# Nanobody design against a Flavobacteriaceae cyclase

Target, a cyclase from Flavobacteriaceae: MAVVIVKHKVENYKKWEGFYNDDVQRRQNAGLKEIVHGRNVDSPNEVYLIFETDDAMKAREFLRDPELKEVMDEAGVLDKPEMIILEK

Starting nanobody, numbered sequentially along the chain: QVQLVQSGGGLVQAGGSLRLSCAASVRLDSSDFIGWYRQAPGKQRELVADITRGGSALYADSGKGRFTISRDNAKNTVYLQMNRLKPEDTAVYYCHAFRWGRPPTEAWGQGTQVTVSS

Structure prediction before any mutation:
Amino acid sequence: MAVVIVKHKVENYKKWEGFYNDDVQRRQNAGLKEIVHGRNVDSPNEVYLIFETDDAMKAREFLRDPELKEVMDEAGVLDKPEMIILEK
Amino acid sequence: QVQLVQSGGGLVQAGGSLRLSCAASVRLDSSDFIGWYRQAPGKQRELVADITRGGSALYADSGKGRFTISRDNAKNTVYLQMNRLKPEDTAVYYCHAFRWGRPPTEAWGQGTQVTVSS
């Protein structure tokens, strides 16, 4: 089991969150189970997503999906997502 | 545009070893991920191993403990050492590079056949 942490900046949090909540199936197909998501109180457009997964390789491949990238662009993601995978 | 040229591969008996190579036209550290996919006849392409810009490698369970990915930044080349090969490792292997961006960029090698006979 691994924990996946994703961070990125968005132009508008509520807009982004709507797209994120509508894209549940893609995350489920990739084996990503959300622990929590939120934004930095000191930098409100900075979003953190924390997942658990049993397949770190699928998680790594998830961010390479061109369809996900188009959704992220429409949702107003502004920068390159940072991904950290914690292995136990 | 990144170009990836593969070499290595071929026919080997079960239990044998092969080393695949993938030479890049640009510096390897310009990619966020470089790795290897494989596609067996009638199956979907699957990620076998990759290595990050920082040098961290990750392996699919199907090759874990048998496969080793490495890179030589001076030669702009990524290698996949495959040991204790099994007939189920038979596939076309593709080198793949991915760079996050707007839009993201990716490049694929031409593919190399690996055939493992029993």
């Amino acid at each position: 089991m691994a924990v996946v942490i994703v961070k990125h900046k968005v132009e508008n949090y509520k807009k982004w969150e709507g797209f994120y909540n509508d894209d549940v199936q893609r995350r489920q197909n990739a084996g990503l189970k959300e622990i929590v998501h939120g934004r930095n109180v000191d930098s409100p457009n900075e979003v953190y997503l924390i997942f658990e997964t049993d397949d770190a390789m699928k998680a790594r491949e998830f961010l390479r999906d061109p369809e996900l990238k188009e959704v992220m662009d429409e949702a107003g993601v502004l920068d390159k997502p940072e991904m950290i995978i914690l292995e136990k | 545009q990144v170009q990836l040229v593969q070499s290595g591969g071929g026919l080997v008996q079960a239990g044998g070893s092969l080393r695949l190579s993938c030479a890049a036209s640009v510096r390897l550290d310009s990619s966020d991920f470089i790795g290897w996919y494989r596609q067996a006849p009638g199956k979907q392409r699957e990620l076998v191993a990759d290595i990050t810009r920082g040098g961290s490698a990750l392996y699919a369970d199907s090759g874990k403990g048998r496969f080793t990915i490495s890179r030589d930044n001076a030669k702009n080349t990524v290698y996949l050492q495959m040991n204790r090969l099994k007939p189920e490792d038979t596939a076309v292997y593709y080198c793949h590079a991915f760079r996050w961006g707007r839009p993201p960029t990716e490049a694929w090698g031409q593919g190399t056949q690996v055939t493992v006979s029993s």

All structures here are computed models, and the binding outcomes are predictions drawn from them, not measurements.

## The CDR2 and CDR3 contact patches

The first trial, L58V+W100Y, ranks lower than the starting design, which remains the incumbent. Binder L58 originally rests against target A56, M57 and R60, while binder W100 lies against target L63, K69, K80 and P81. With both side chains smaller, the model finds no reliable binding arrangement.

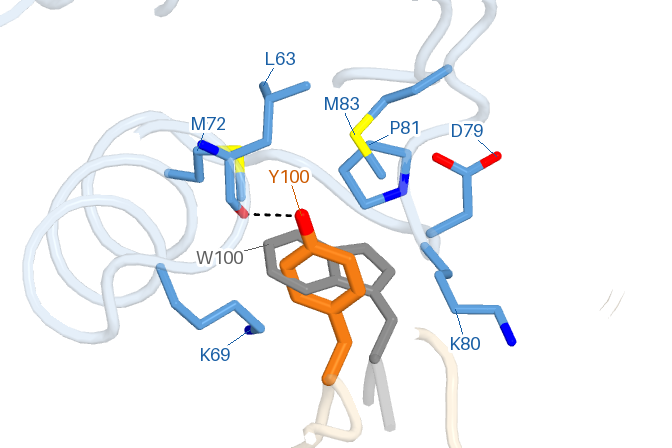
W100Y beside target L63, K69, K80 and P81, with the old side chain gray, the new one orange and target residues blue. Only one of the repeated predictions is pictured each time, with dashes for its possible hydrogen bonds; the text goes by what most predictions agree on, which may be fewer bonds.

T105D leaves predicted affinity about the same and is not kept. Neither threonine nor aspartate at this CDR3 position holds a steady contact, so the added negative charge appears to find no partner.

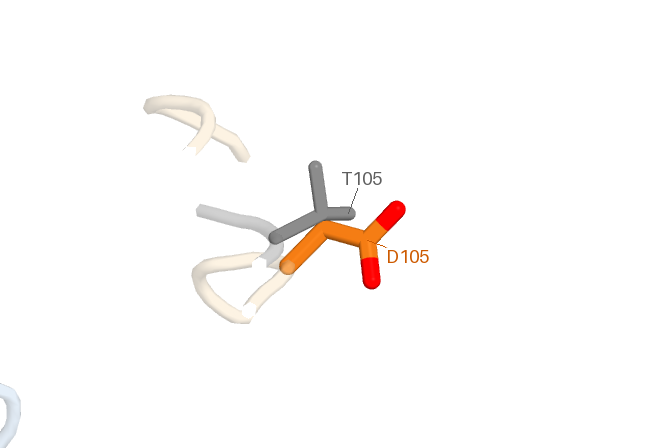
T105D, with no target residue close enough to draw.

L58V alone gives a poorer predicted binder. This CDR2 change is enough to make the pose uncertain, which leaves the effect of W100Y unresolved. Valine is hydrophobic but shorter than leucine, and probably cannot cover target A56, M57 and R60 as well.

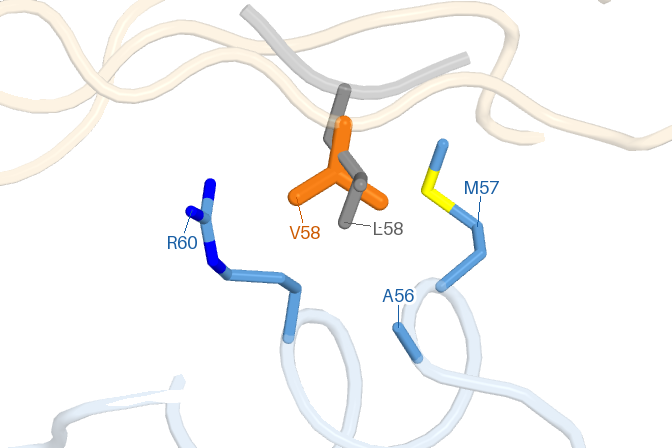
L58V beside target A56, M57 and R60.

The predicted effect of R53W+F98E is negative. The first change removes a positive CDR2 charge near target K80, and the second replaces a CDR3 ring lying against target R64 with an acid. Both look reasonable by charge, yet the complex no longer models reliably. Lost ring packing or the bulk of tryptophan could be responsible.

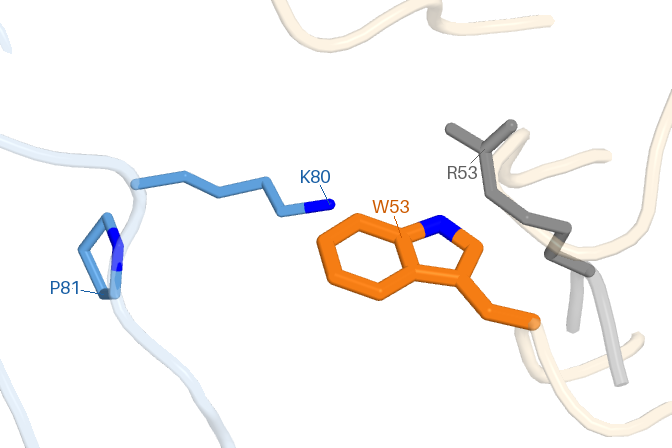
R53W laid onto the earlier design's pose, near target K80 and P81.

W100F ranks level with the incumbent, and tryptophan stays. Phenylalanine keeps the contacts with target L63, K80 and P81 but gives up K69, suggesting that a smaller aromatic ring can do most of the work here.

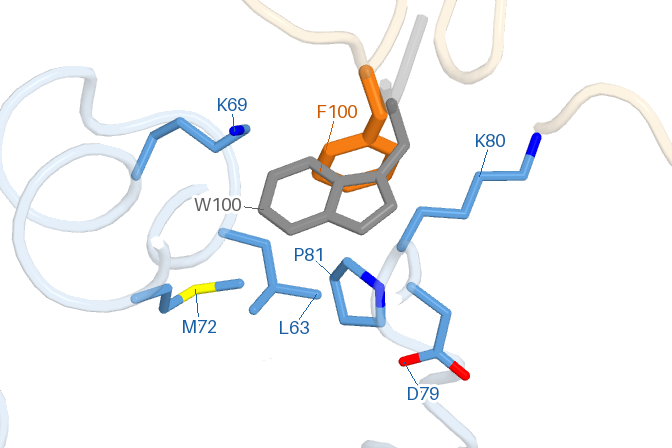
W100F among target L63, K69, K80 and P81.

With W100L, predicted affinity is lower. The model can no longer place the binder with confidence. Since phenylalanine is tolerated, the patch formed by target L63, P81 and the lysine side chains seems to need a broad, flat ring more than hydrophobicity alone.

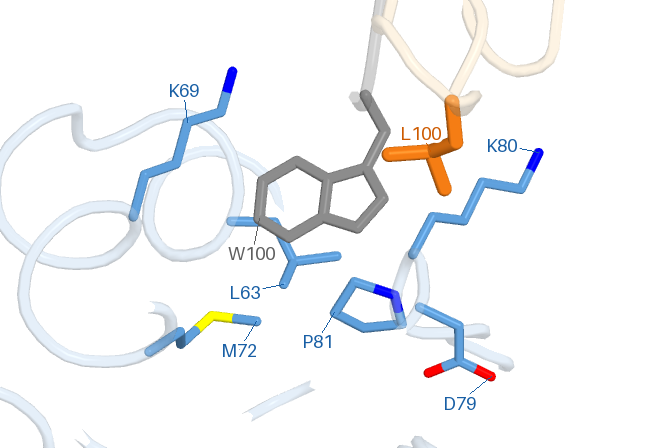
W100L among target L63, K69, K80 and P81.

L58Q+Y59I ranks lower. Glutamine brings a polar amide to where leucine covered target A56, M57 and R60, and isoleucine replaces a tyrosine that only grazed M57. No dependable pose results. Lost hydrophobic contact at binder position 58 is a plausible cause, though the two changes are not separated.

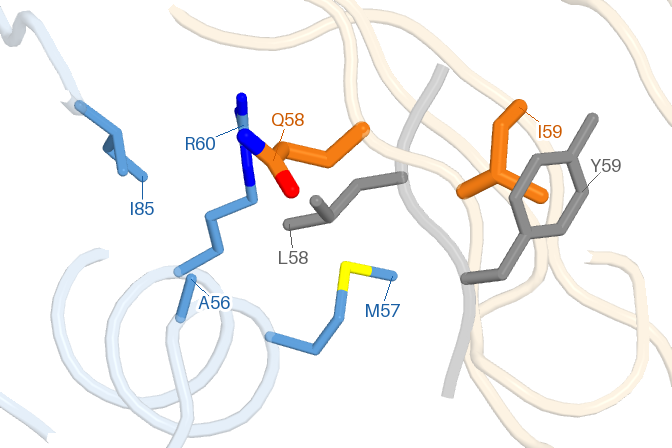
L58Q+Y59I near target A56, M57, R60 and I85.

T105S makes no appreciable difference to the prediction and is dropped. Serine, like threonine and aspartate, forms no lasting contact with the target from this position.

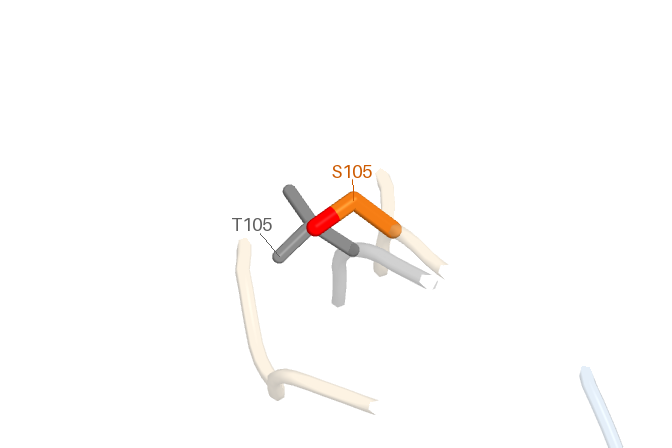
T105S, with no target residue within drawing range.

## CDR1 and the rings beside target R64

F33G+W100R is a poorer predicted binder. Glycine removes the CDR1 ring that lies against target R60 and R64, while arginine puts a positive charge where tryptophan met target K69 and K80. The pose becomes uncertain, and either lost packing or charge repulsion could explain it.

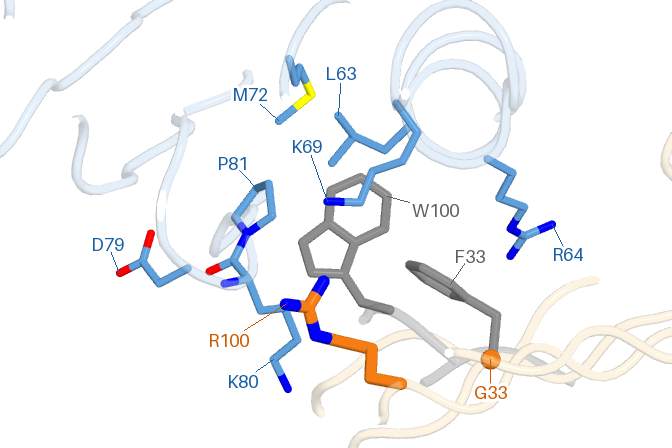
F33G+W100R laid onto the earlier design's pose, near target L63, R64, K69 and K80.

The predicted effect of S31I is neutral, so the starting design remains the incumbent. Neither serine nor the larger, nonpolar isoleucine steadily touches the target from this CDR1 position.

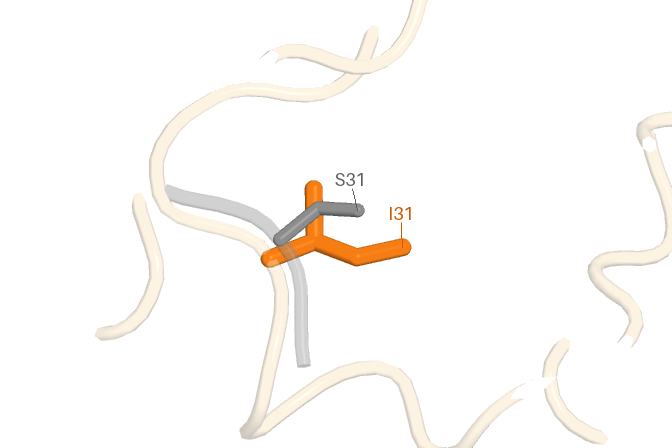
S31I, with no target residue near enough to show.

F98Y+P104L ranks higher and becomes the incumbent. Tyrosine keeps the ring against target R64 and adds a hydrogen bond to the backbone of target L63. Leucine retains proline's contact with target K69 and also reaches P66, while binder W100 gains contact with target D79. Both changes extend the CDR3 interface, so neither can take sole credit.

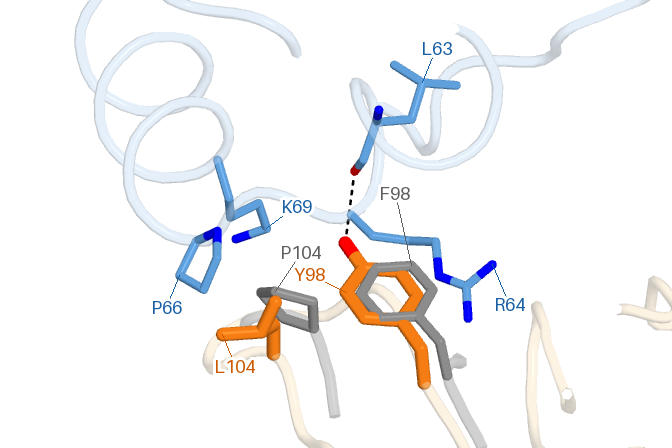
F98Y+P104L beside target L63, R64, P66 and K69.

## The rim of the interface

Predicted affinity is lower with T52S+E106S. Binder T52 loses its light touch on target R60 on becoming serine, and position 106 has no steady contact before or after. Elsewhere, binder Y37 loses its hydrogen bond to target E61 and binder W100 picks up target M72. These small shifts do not clearly explain the result.

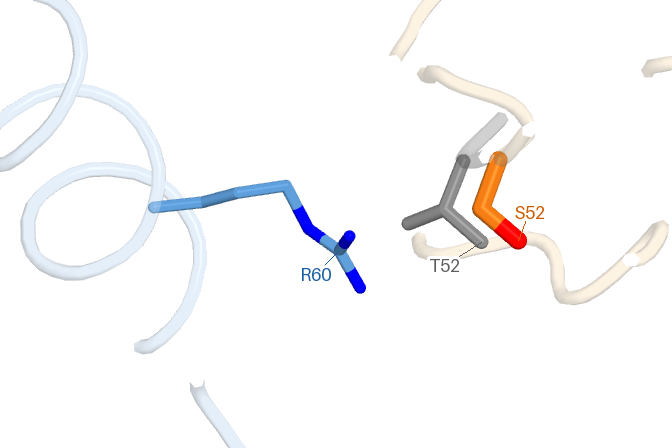
T52S beside target R60.

L28I ranks alongside the incumbent and is not carried forward. Neither isomer engages the target from this CDR1 site. Binder W100 trades contact with target D79 for M72, apparently at little cost.

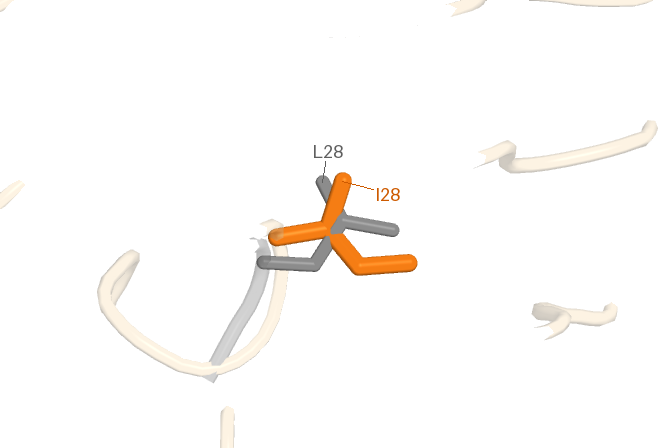
L28I, with no target residue close enough to draw.

R102K+T105D leaves predicted affinity essentially unchanged and is not adopted. In CDR3, R102 forms a salt bridge with target D73 and a hydrogen bond to the backbone of target V77, but sits near the like charge of target K69. Lysine simply rests against D73. Binder D105 finds no partner, and the bond from binder Y37 to target E61 is lost.

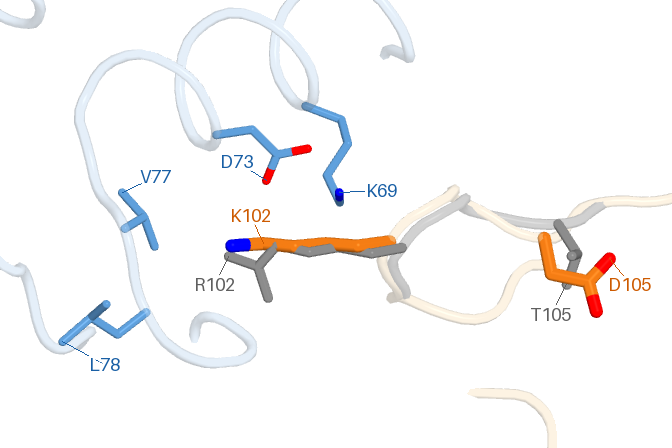
R102K+T105D with target K69, D73, V77 and L78.

R102T is an equally good predicted binder, and arginine stays. Threonine gives up the links to target D73 and V77 and hydrogen-bonds to target K69 instead. That bond, together with relief from charge repulsion, may offset the lost salt bridge.

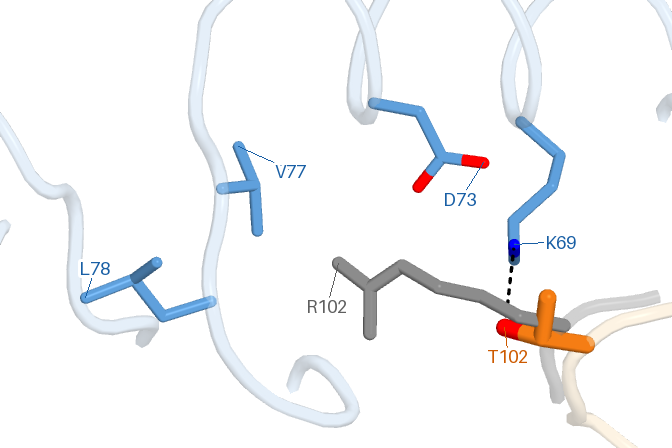
R102T near target K69, D73, V77 and L78.

S31I, now added to F98Y+P104L, gives much higher predicted affinity and becomes the incumbent. Isoleucine still makes no steady contact, and the differences lie elsewhere. In the binder framework, L47 gains contact with target R60 and a backbone hydrogen bond to target E61, and A60 meets target M57. Binder Y37 and Y98 lose their hydrogen bonds to target E61 and L63, and binder D32 loses packing against target K80. The nanobody may settle differently on the target, but the contacts do not explain so large a gain from a previously neutral change.

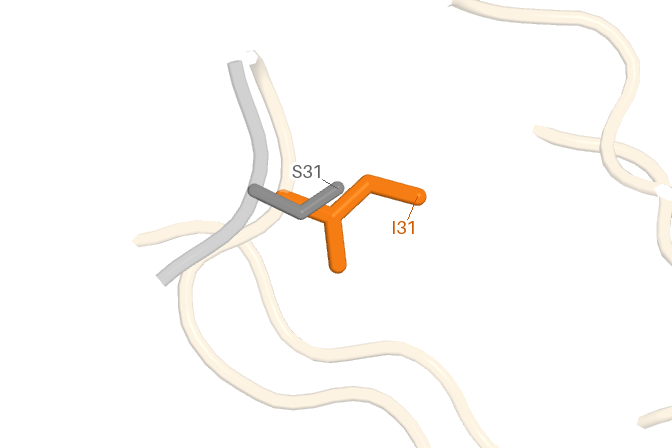
S31I, with no target residue within drawing range.

## CDR3 and the target surface from R60 to L78

R102K+E106S ranks lower. In the incumbent, R102 pairs with target D73 and hydrogen-bonds to the backbone of target V77 and L78, whereas lysine only brushes target K69 and D73. Serine loses the contact that binder E106 now makes with target P66. The binder's Y37 and Y98 hydrogen bonds return while its L47 contacts recede, suggesting a partial return to the earlier seating.

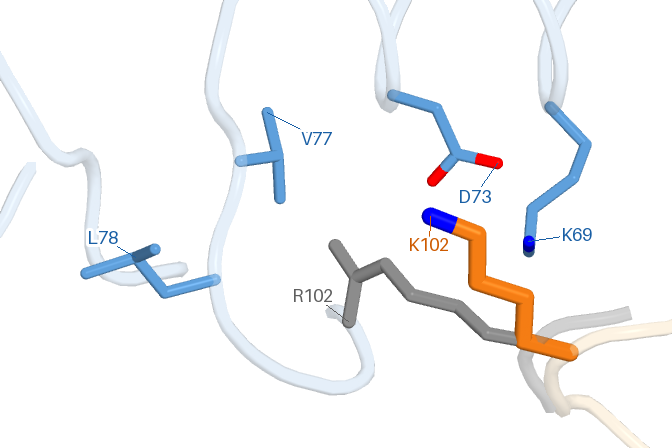
R102K near target K69, D73, V77 and L78.

On this incumbent, the predicted effect of R102K+T105D is positive, and both changes are kept. Lysine retains the hydrogen bond to the backbone of target V77. It loses the links to target D73 and L78, but also the close approach to positive K69. Binder D105 still has no steady contact, and binder F33 gains target M83. Reduced repulsion may help, but R102K has now appeared in neutral, lower and higher ranking designs, so its value seems to depend on the surrounding sequence.

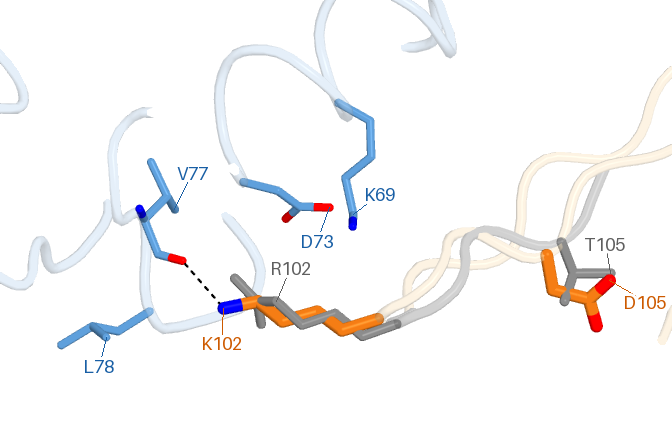
R102K+T105D with target K69, D73, V77 and L78.

T52S+Y98F is a far poorer predicted binder. Locally little differs: serine still grazes target R60, and phenylalanine still lies against target R64. Elsewhere, binder F33 loses target M83 and binder L47 loses target R60 and R64, while binder Y37 and S56 gain hydrogen bonds. The new bonds apparently do not make up for the lost packing, though the drop cannot be assigned to either the missing methyl or the missing hydroxyl.

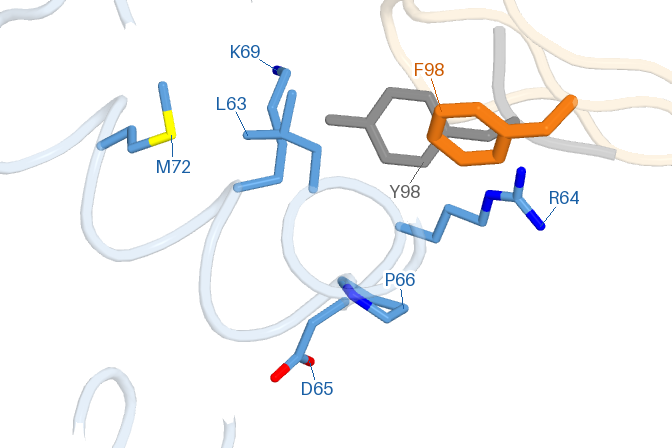
Y98F near target L63, R64, P66 and K69.

## The whole interface

The best design carries S31I+F98Y+R102K+P104L+T105D. It ranks far higher than the start, and its interface is modelled with confidence.

Final nanobody: QVQLVQSGGGLVQAGGSLRLSCAASVRLDSIDFIGWYRQAPGKQRELVADITRGGSALYADSGKGRFTISRDNAKNTVYLQMNRLKPEDTAVYYCHAYRWGKPLDEAWGQGTQVTVSS

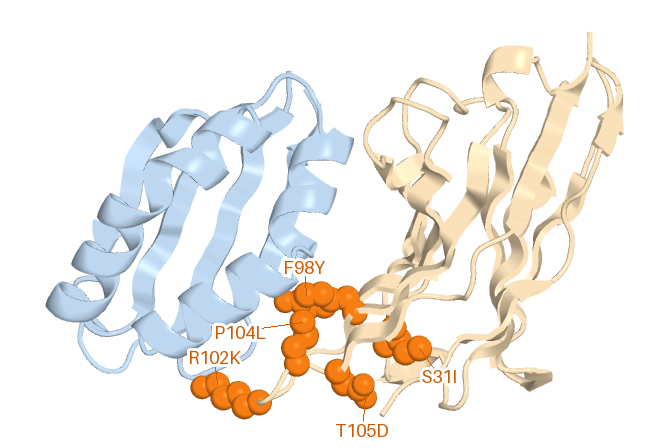
The final complex, with the target pale blue, the binder pale orange and side chains that differ from the start as orange spheres.

The predictions favor a binder that lays rings and hydrophobic side chains along this target's arginines and lysines, with acids to meet their charges. Binder F33, L47 and Y98 cover the region around target R60 and R64, binder D50 forms salt bridges with both, and binder D32 pairs with target K80. Single changes support leucine at binder position 58, against target M57 and R60, and tryptophan or phenylalanine at 100, against target K80 and P81.

Binder Y98 and L104 are favored together along target R64, P66 and K69. I31 is strongly favored once that pair is present, despite making no steady contact, and K102 with D105 is favored only after I31 is added.

The predictions argue against valine at binder position 58, leucine at 100, and the combinations that remove the ring at 33 or 98. Binder T52 and E106 are best retained, since every pair placing serine at either ranks lower. Extra hydrogen bonds are not favored when they come with lost packing around target R60 and R64.